# Side-chain swaps in a minibinder against a HEPN domain-containing protein

The target was a HEPN domain-containing protein from Chloroflexota.

Target sequence: MNSRHTWQQEYQSEIEHAELARLNGNAGMARVCARRAAGIVIGEYLARHGYSKLTHSAYDRIALFNRLPEVDQGLKIIAQHFLLKVNKNHEFAQDLDLIKDAQILKKTLLTNEN

Starting binder sequence: MKTLKEKDKEIEEEILKFAKENGVKVKGLDVAVDEKNVIAIDYIEGDSDYLEEFYEIAKKVLKQ

This is the structural model for those sequences.
Amino acid sequence: MNSRHTWQQEYQSEIEHAELARLNGNAGMARVCARRAAGIVIGEYLARHGYSKLTHSAYDRIALFNRLPEVDQGLKIIAQHFLLKVNKNHEFAQDLDLIKDAQILKKTLLTNEN
Amino acid sequence: MKTLKEKDKEIEEEILKFAKENGVKVKGLDVAVDEKNVIAIDYIEGDSDYLEEFYEIAKKVLKQ
């Protein structure tokens, strides 16, 4: 396995894949890659804050993050976007920009390091 | 493979069918495929790690 800087490379790779998928009209891939990027950010945040048994699931990491009472409510709202089910028409009900959401989480949670 | 959305949905349906037939609890399942047939799957794992099986199901669907 690679060194500790790998989370930054994996995050960037998922963001770039999400951006490309969006440009190619693949909303599903853009969504999953953006969630995986958010999961990488939140996983690193949780590791820095003492959590050691994290699954590989971005869902699980984000759900744990949203249960933490010390986390700012505004950040929980942003993170919640990644937990939304597609609506009855199999799409989001709102114009969500999950790529930007993931970038906001990275900037806010990991500001002193990249 | 004309629409990637149709592929995503078909894979999702086959994964959920497998889960029902085998008593596997699956929550938050999210599947995506791109134009190069790269597969991305996420779901709430908890204690239930079935990711390998789900990727095999997706591969079978894409080979049809």

All structures were modeled, so every effect on binding is a prediction rather than a measurement.

## The binder's strands and flanking positions

The first variant, with binder swaps A32->W and D34->F, was predicted to diminish binding sharply relative to the starting design, which served as the reference. On the binder's first strand, A32 had rested against target M29 and V32, while D34 had hydrogen-bonded to target H17. The variant could not be placed reliably. Tryptophan may have crowded the site, and phenylalanine could not supply aspartate's hydrogen bond.

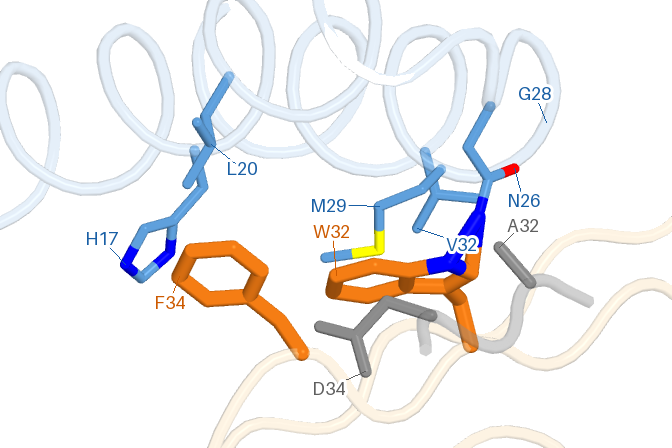
A32->W and D34->F near target H17, M29 and V32, with old side chains in gray, new ones in orange and target residues in blue. Throughout, dashed lines are the polar contacts of just the one model drawn; only those that persist from model to model count as bonds in the text.

A32->S with E35->D also greatly diminished predicted binding and left the pose uncertain. Binder E35, in a loop, had only grazed target N24. Serine is small, so bulk was an unlikely explanation, but its hydroxyl may have suited the nonpolar target residues M29 and V32 poorly.

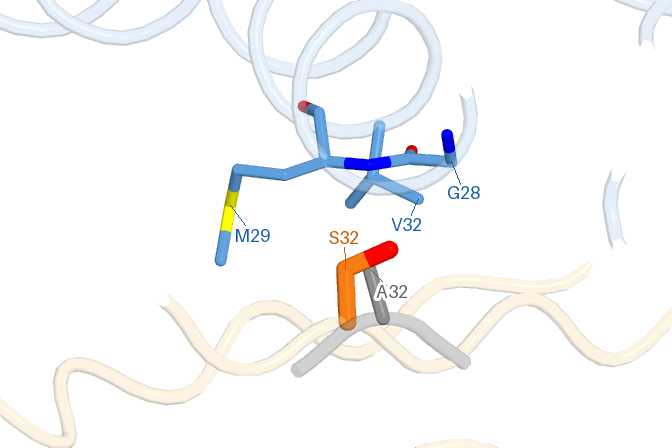
A32->S beside target G28, M29 and V32.

Pairing K9->Y with V38->A was predicted to diminish binding. K9, in the binder's first helix, had no consistent target contact, and V38, on the second strand, only brushed target M29. No reliable pose emerged, and these sparse contacts did not explain the loss.

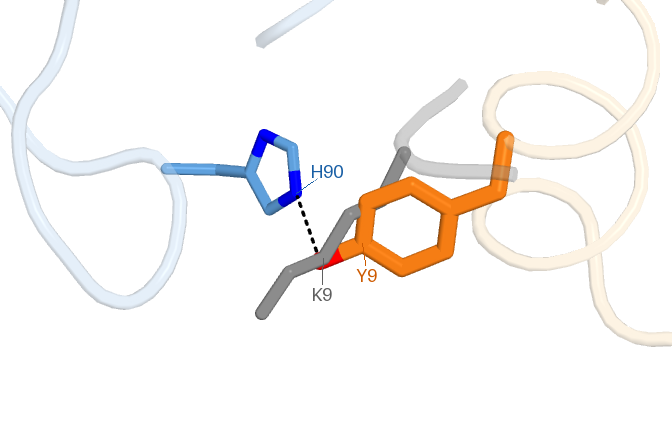
K9->Y near target H90.

With D30->P and G46->Y, predicted binding fell steeply. Binder D30 had formed salt bridges with target R31 and R35 and lain against target V32, while the backbone of binder G46 had hydrogen-bonded to target D60. Proline removes both the charge and a backbone hydrogen-bond donor, and tyrosine restricts a backbone that glycine leaves flexible. Either could account for the unresolved pose.

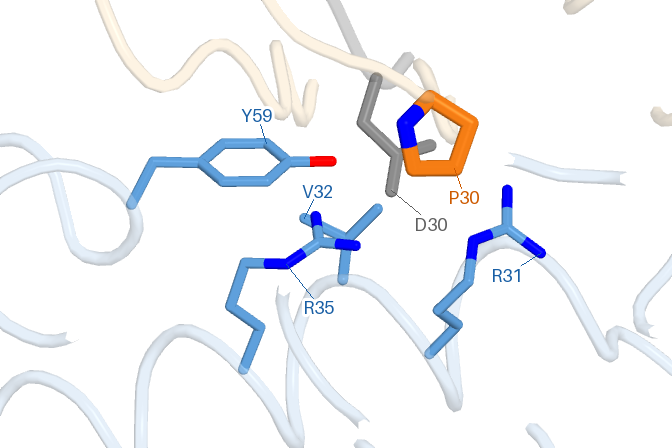
D30->P near target R31, V32, R35 and Y59, with the variant laid onto the earlier design's pose.

The combination of V33->A and G46->N was predicted to diminish binding markedly. Both binder positions had hydrogen-bonded through the backbone, V33 to target N26 and G46 to target D60. Such bonds can survive a swap in principle, yet this variant had no dependable placement. Valine's preference for strands or glycine's flexibility may have helped position the backbone.

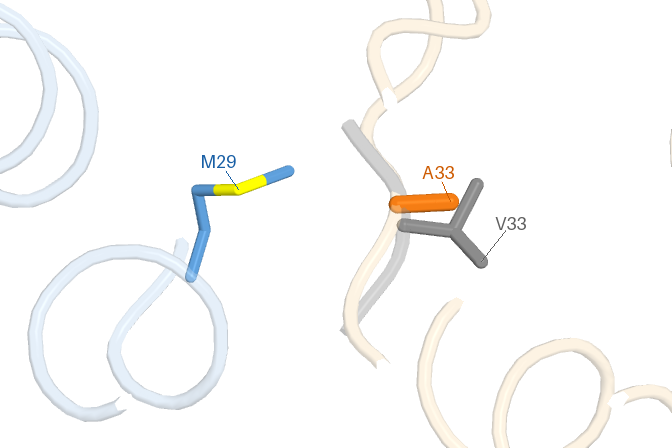
V33->A near target M29.

D30->E and V33->I together diminished predicted binding, again without a trustworthy pose. Glutamate kept the charge that had paired with target R31 and R35, and isoleucine kept a branched side chain where the backbone had met target N26. Each added only a carbon, suggesting that this strand was sensitive to side-chain length as well as chemistry.

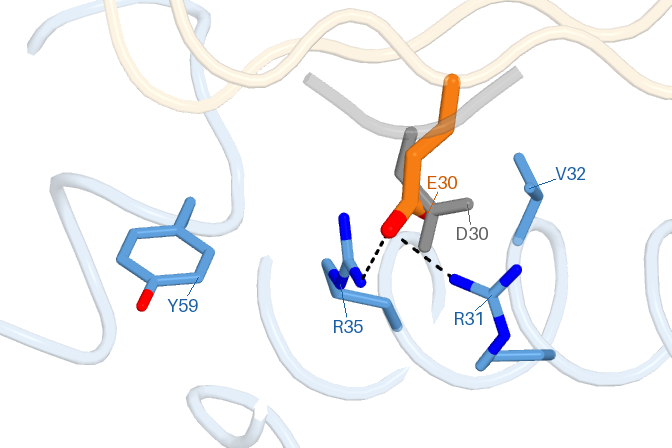
D30->E near target R31, V32, R35 and Y59.

## The binder's helices and the strand edges

For L4->F with D42->E, the prediction was strongly diminished binding. Binder L4, in the first helix, had scarcely reached target N26. D42, on the second strand, had hydrogen-bonded to target S57 and the backbone of target Y59, and had also leaned on Y59. The pose was uncertain, but a longer acid may have overshot these partners.

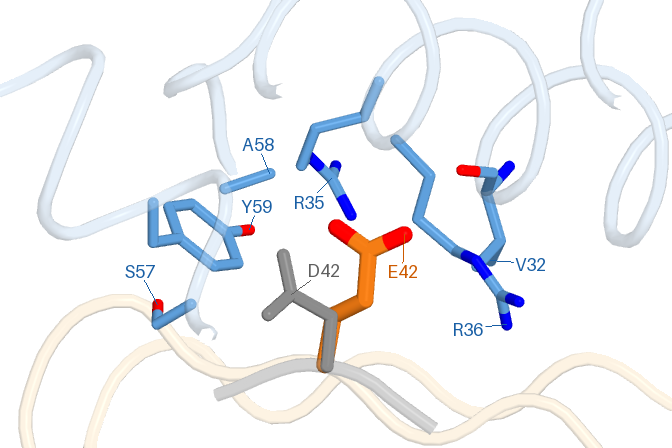
D42->E near target R35, R36, S57 and Y59, with the variant laid onto the earlier design's pose.

L4->F, this time alongside E12->F, was predicted to boost binding. Binder F4 settled against target N26, and F12 met target H90, where glutamate had made no lasting contact. Broad aromatic rings plausibly covered these loop residues better. Binder A32 also gained contact with target G28, while D42 stopped resting on target Y59. Neither swap could be credited alone, although the result pointed to D42->E as the likelier problem in the preceding variant. This design became the reference.

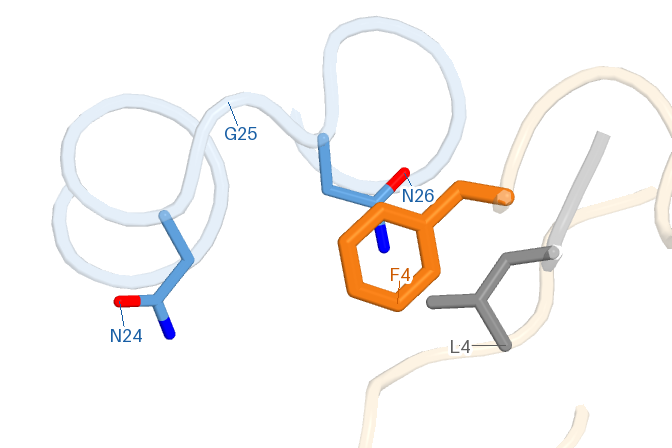
L4->F beside target N24, G25 and N26.

A further boost in predicted binding came with G28->L on the first strand and L51->V in the second helix. Neither binder position touched the target consistently, before or after. Binder L29, however, now lay against target Y59 and K85, and binder D30 gained a hydrogen bond to target H90. The effect was presumably indirect, perhaps through a steadier strand or altered internal packing. Both swaps were carried into the new reference.

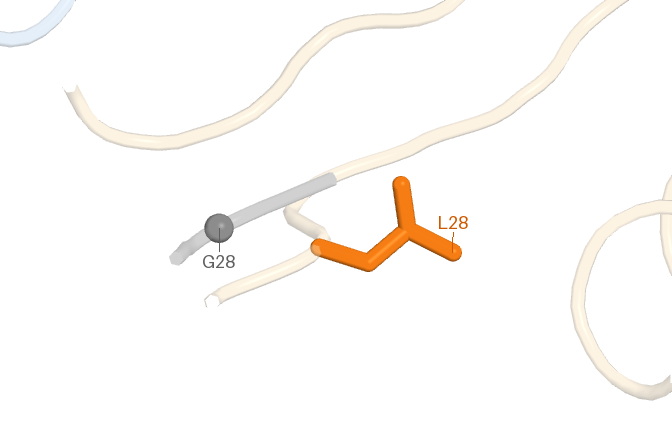
G28->L, with no target residue close enough to be drawn.

V33->S with D42->N was predicted to diminish binding. Binder S33 preserved the backbone hydrogen bond to target N26. In the current reference, binder D42 formed salt bridges with target R35 and R36, whereas the neutral N42 only hydrogen-bonded to and rested against R35. Lost charge pairing was the most apparent explanation, though serine may also have weakened the strand.

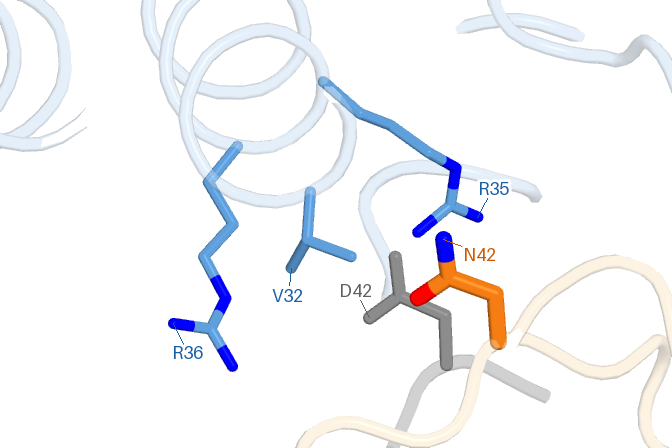
D42->N beside target V32, R35 and R36.

Swapping F4->S and V31->P greatly diminished predicted binding, and the binder could not be placed with confidence. F4 had covered target N26, and the backbone of binder V31 had hydrogen-bonded to target H90. Serine offers little packing surface, while proline fits poorly within a strand and may have disrupted that bond.

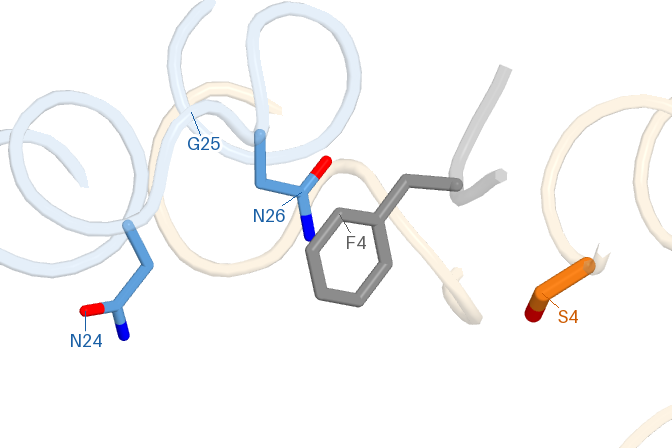
F4->S near target N24, G25 and N26, with the variant laid onto the earlier design's pose.

## Around target M29 and the neighboring loops

A32->L and A40->L were together predicted to diminish binding severely. Binder A32 had sat against target G28 and M29, and A40, on the second strand, against M29. No reliable pose was found. Leucine kept both positions nonpolar, so a lack of room against the target helix seemed the likely difficulty.

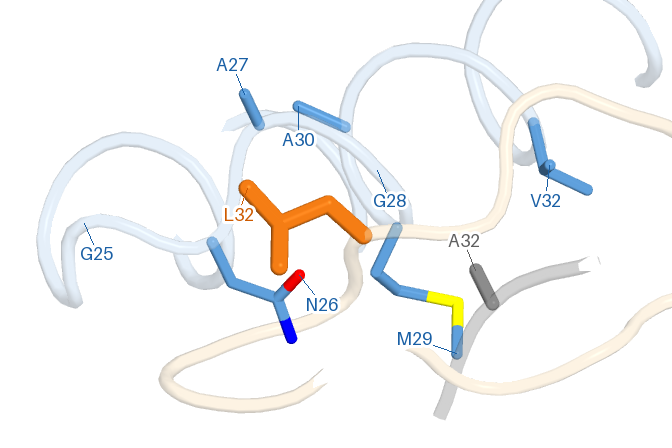
A32->L near target G28, M29 and V32, with the variant laid onto the earlier design's pose.

Predicted binding also dropped far below the reference with F4->V and A32->R, and the placement was doubtful. Valine probably lacked the reach of binder F4 toward target N26. Arginine put a long, charged side chain where alanine had met target G28 and M29, close to the likewise positive target R31.

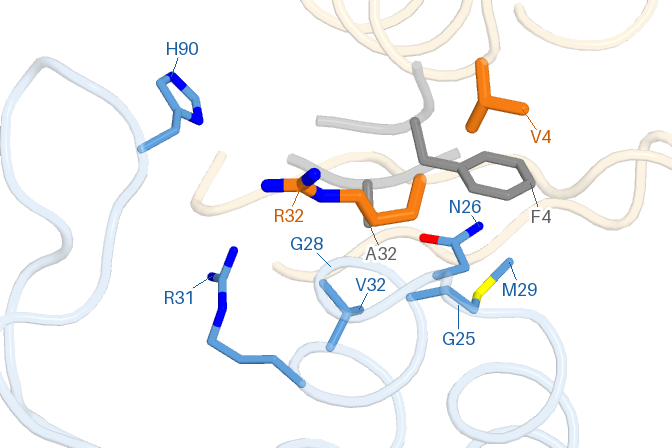
A32->R and F4->V near target N26, G28, M29, R31 and V32.

The variant carrying D30->M and E35->M was predicted to diminish binding substantially and gave no convincing pose. Binder D30 had formed a salt bridge with target R31, hydrogen-bonded to target H90 and touched target V32 and V86. Methionine could not reproduce those polar interactions. Binder E35 had only skimmed target N24, making position 30 the stronger suspect.

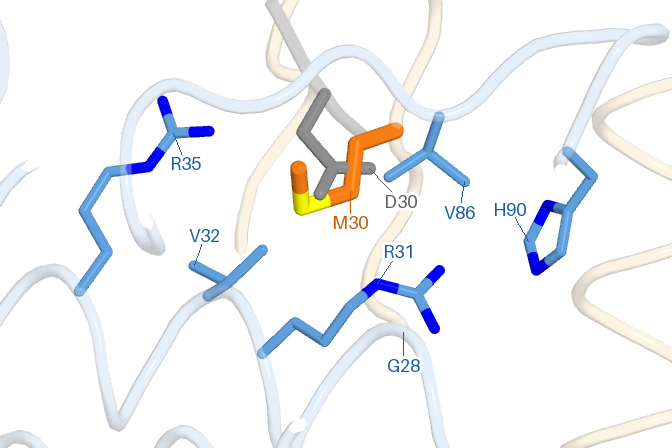
D30->M near target R31, V32, R35, V86 and H90.

F4->L with A40->L heavily diminished predicted binding. Back as leucine, binder position 4 once more hardly reached target N26. Binder L40 touched target V32 and R36 in addition to M29, but the broader contact brought no net benefit. Crowding at position 40, loss of the ring at position 4, or both may have been responsible.

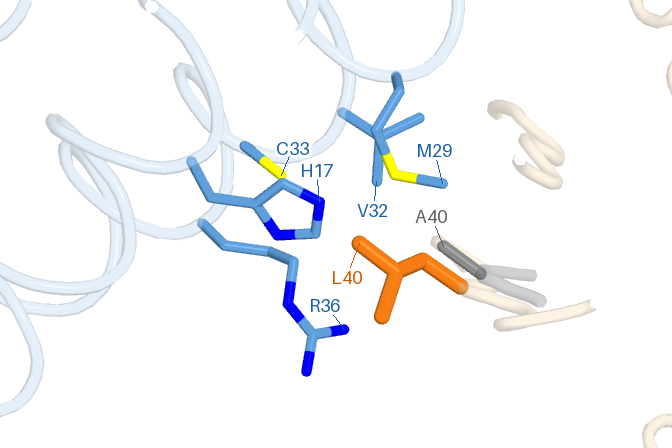
A40->L near target M29, V32 and R36.

## The second strand and the first helix

K7->L and Y43->F were jointly predicted to boost binding. Binder position 7, in the first helix, had no persistent target contact as either residue. Y43 had grazed target S57, and F43 lightly touched both S57 and Y59. Elsewhere, binder V38 came to rest against target M29. These modest changes did not clearly explain the gain, which may have reflected better packing within the binder. The variant became the reference.

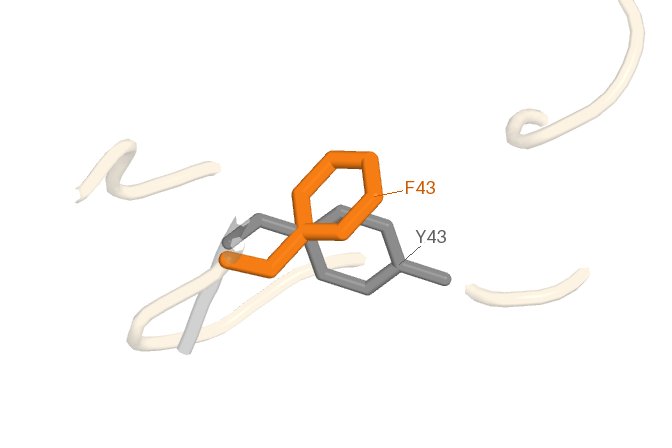
Y43->F, with no target residue close enough to be drawn.

A32->Y combined with I44->W was predicted to diminish binding by a wide margin. Binder A32 had nestled against target G28, M29 and V32, and binder I44 against target Y59 and K85. The pose was unreliable, consistent with large rings failing to fit one or both of the spaces that smaller side chains had filled.

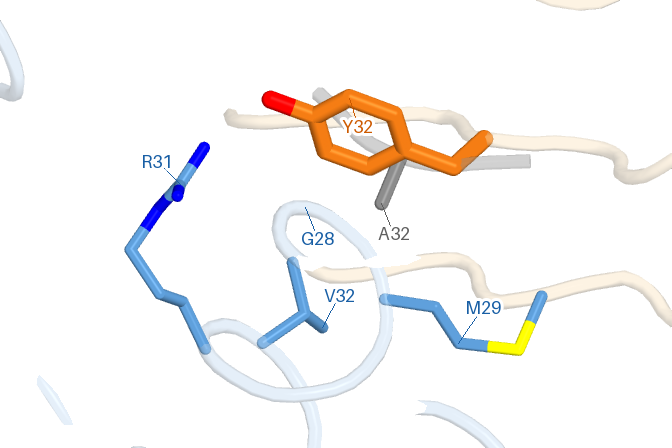
A32->Y near target G28, M29, R31 and V32.

With F4->T and V31->R, predicted binding was much diminished, and the binder adopted a different pose. Binder F4 had lain against target N26, but T4 only brushed target K88. Binder R31 rested on target Y59, in place of V31's backbone hydrogen bond to target H90. The new contacts apparently did not compensate for the original arrangement.

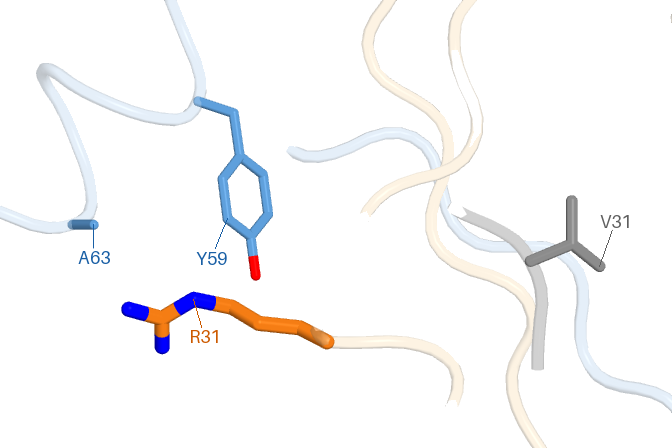
V31->R near target Y59 and A63, with the old binder laid onto the new pose.

F12->V with A32->P produced a large predicted loss of binding and no dependable pose. Valine probably offered target H90 less surface than binder F12 had. Proline may have distorted the strand where binder A32 had met target G28, M29 and V32.

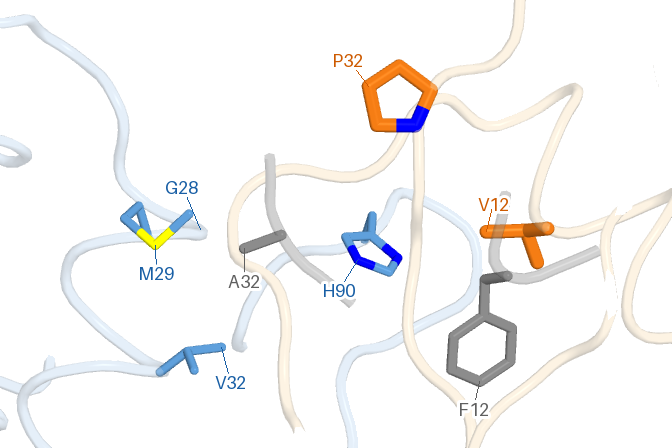
A32->P and F12->V near target G28, M29, V32 and H90, with the variant laid onto the earlier design's pose.

## The complete interface

The best design carried L4->F, K7->L, E12->F, G28->L, Y43->F and L51->V. It was predicted to bind far better than the starting design, and its interface was modeled with confidence.

Final binder sequence: MKTFKELDKEIFEEILKFAKENGVKVKLLDVAVDEKNVIAIDFIEGDSDYVEEFYEIAKKVLKQ

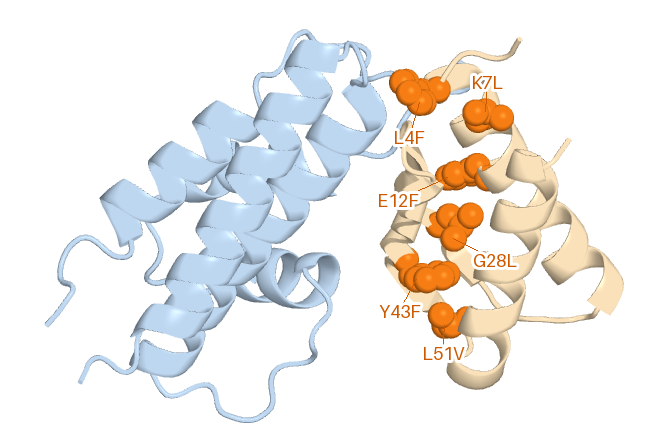
The final complex, with the target in pale blue, the binder in pale orange and side chains that differ from the start as orange spheres.

The predictions favored small, nonpolar side chains facing the target helix at G28, M29 and V32, supplied by binder A32 and A40, with V38 and D34 also touching M29. Every variant that replaced either alanine fared much worse, although each included a second swap. Beside this patch, they favored short acids: binder D30 paired with target R31 and R35, and binder D42 with target R35 and R36.

Toward the target's loops, the models favored aromatic rings, with binder F4 on target N26 and F12 on target H90. Binder K5, D8 and K9 also lay against H90, and K5 formed a salt bridge with target E91. Binder V31 and V33 provided backbone hydrogen bonds to target H90 and N26, respectively, while the aliphatic L29 and I44 covered target Y59 and K85. More hydrophobic residues at binder positions 7, 28 and 43 accompanied predicted gains despite little direct contact.

Within the limits of paired swaps, the predictions argued against adding bulk at binder positions 32 and 40 or polarity at 32, lengthening or neutralizing the acids at 30 and 42, shrinking the rings at 4 and 12, and placing proline in the first strand.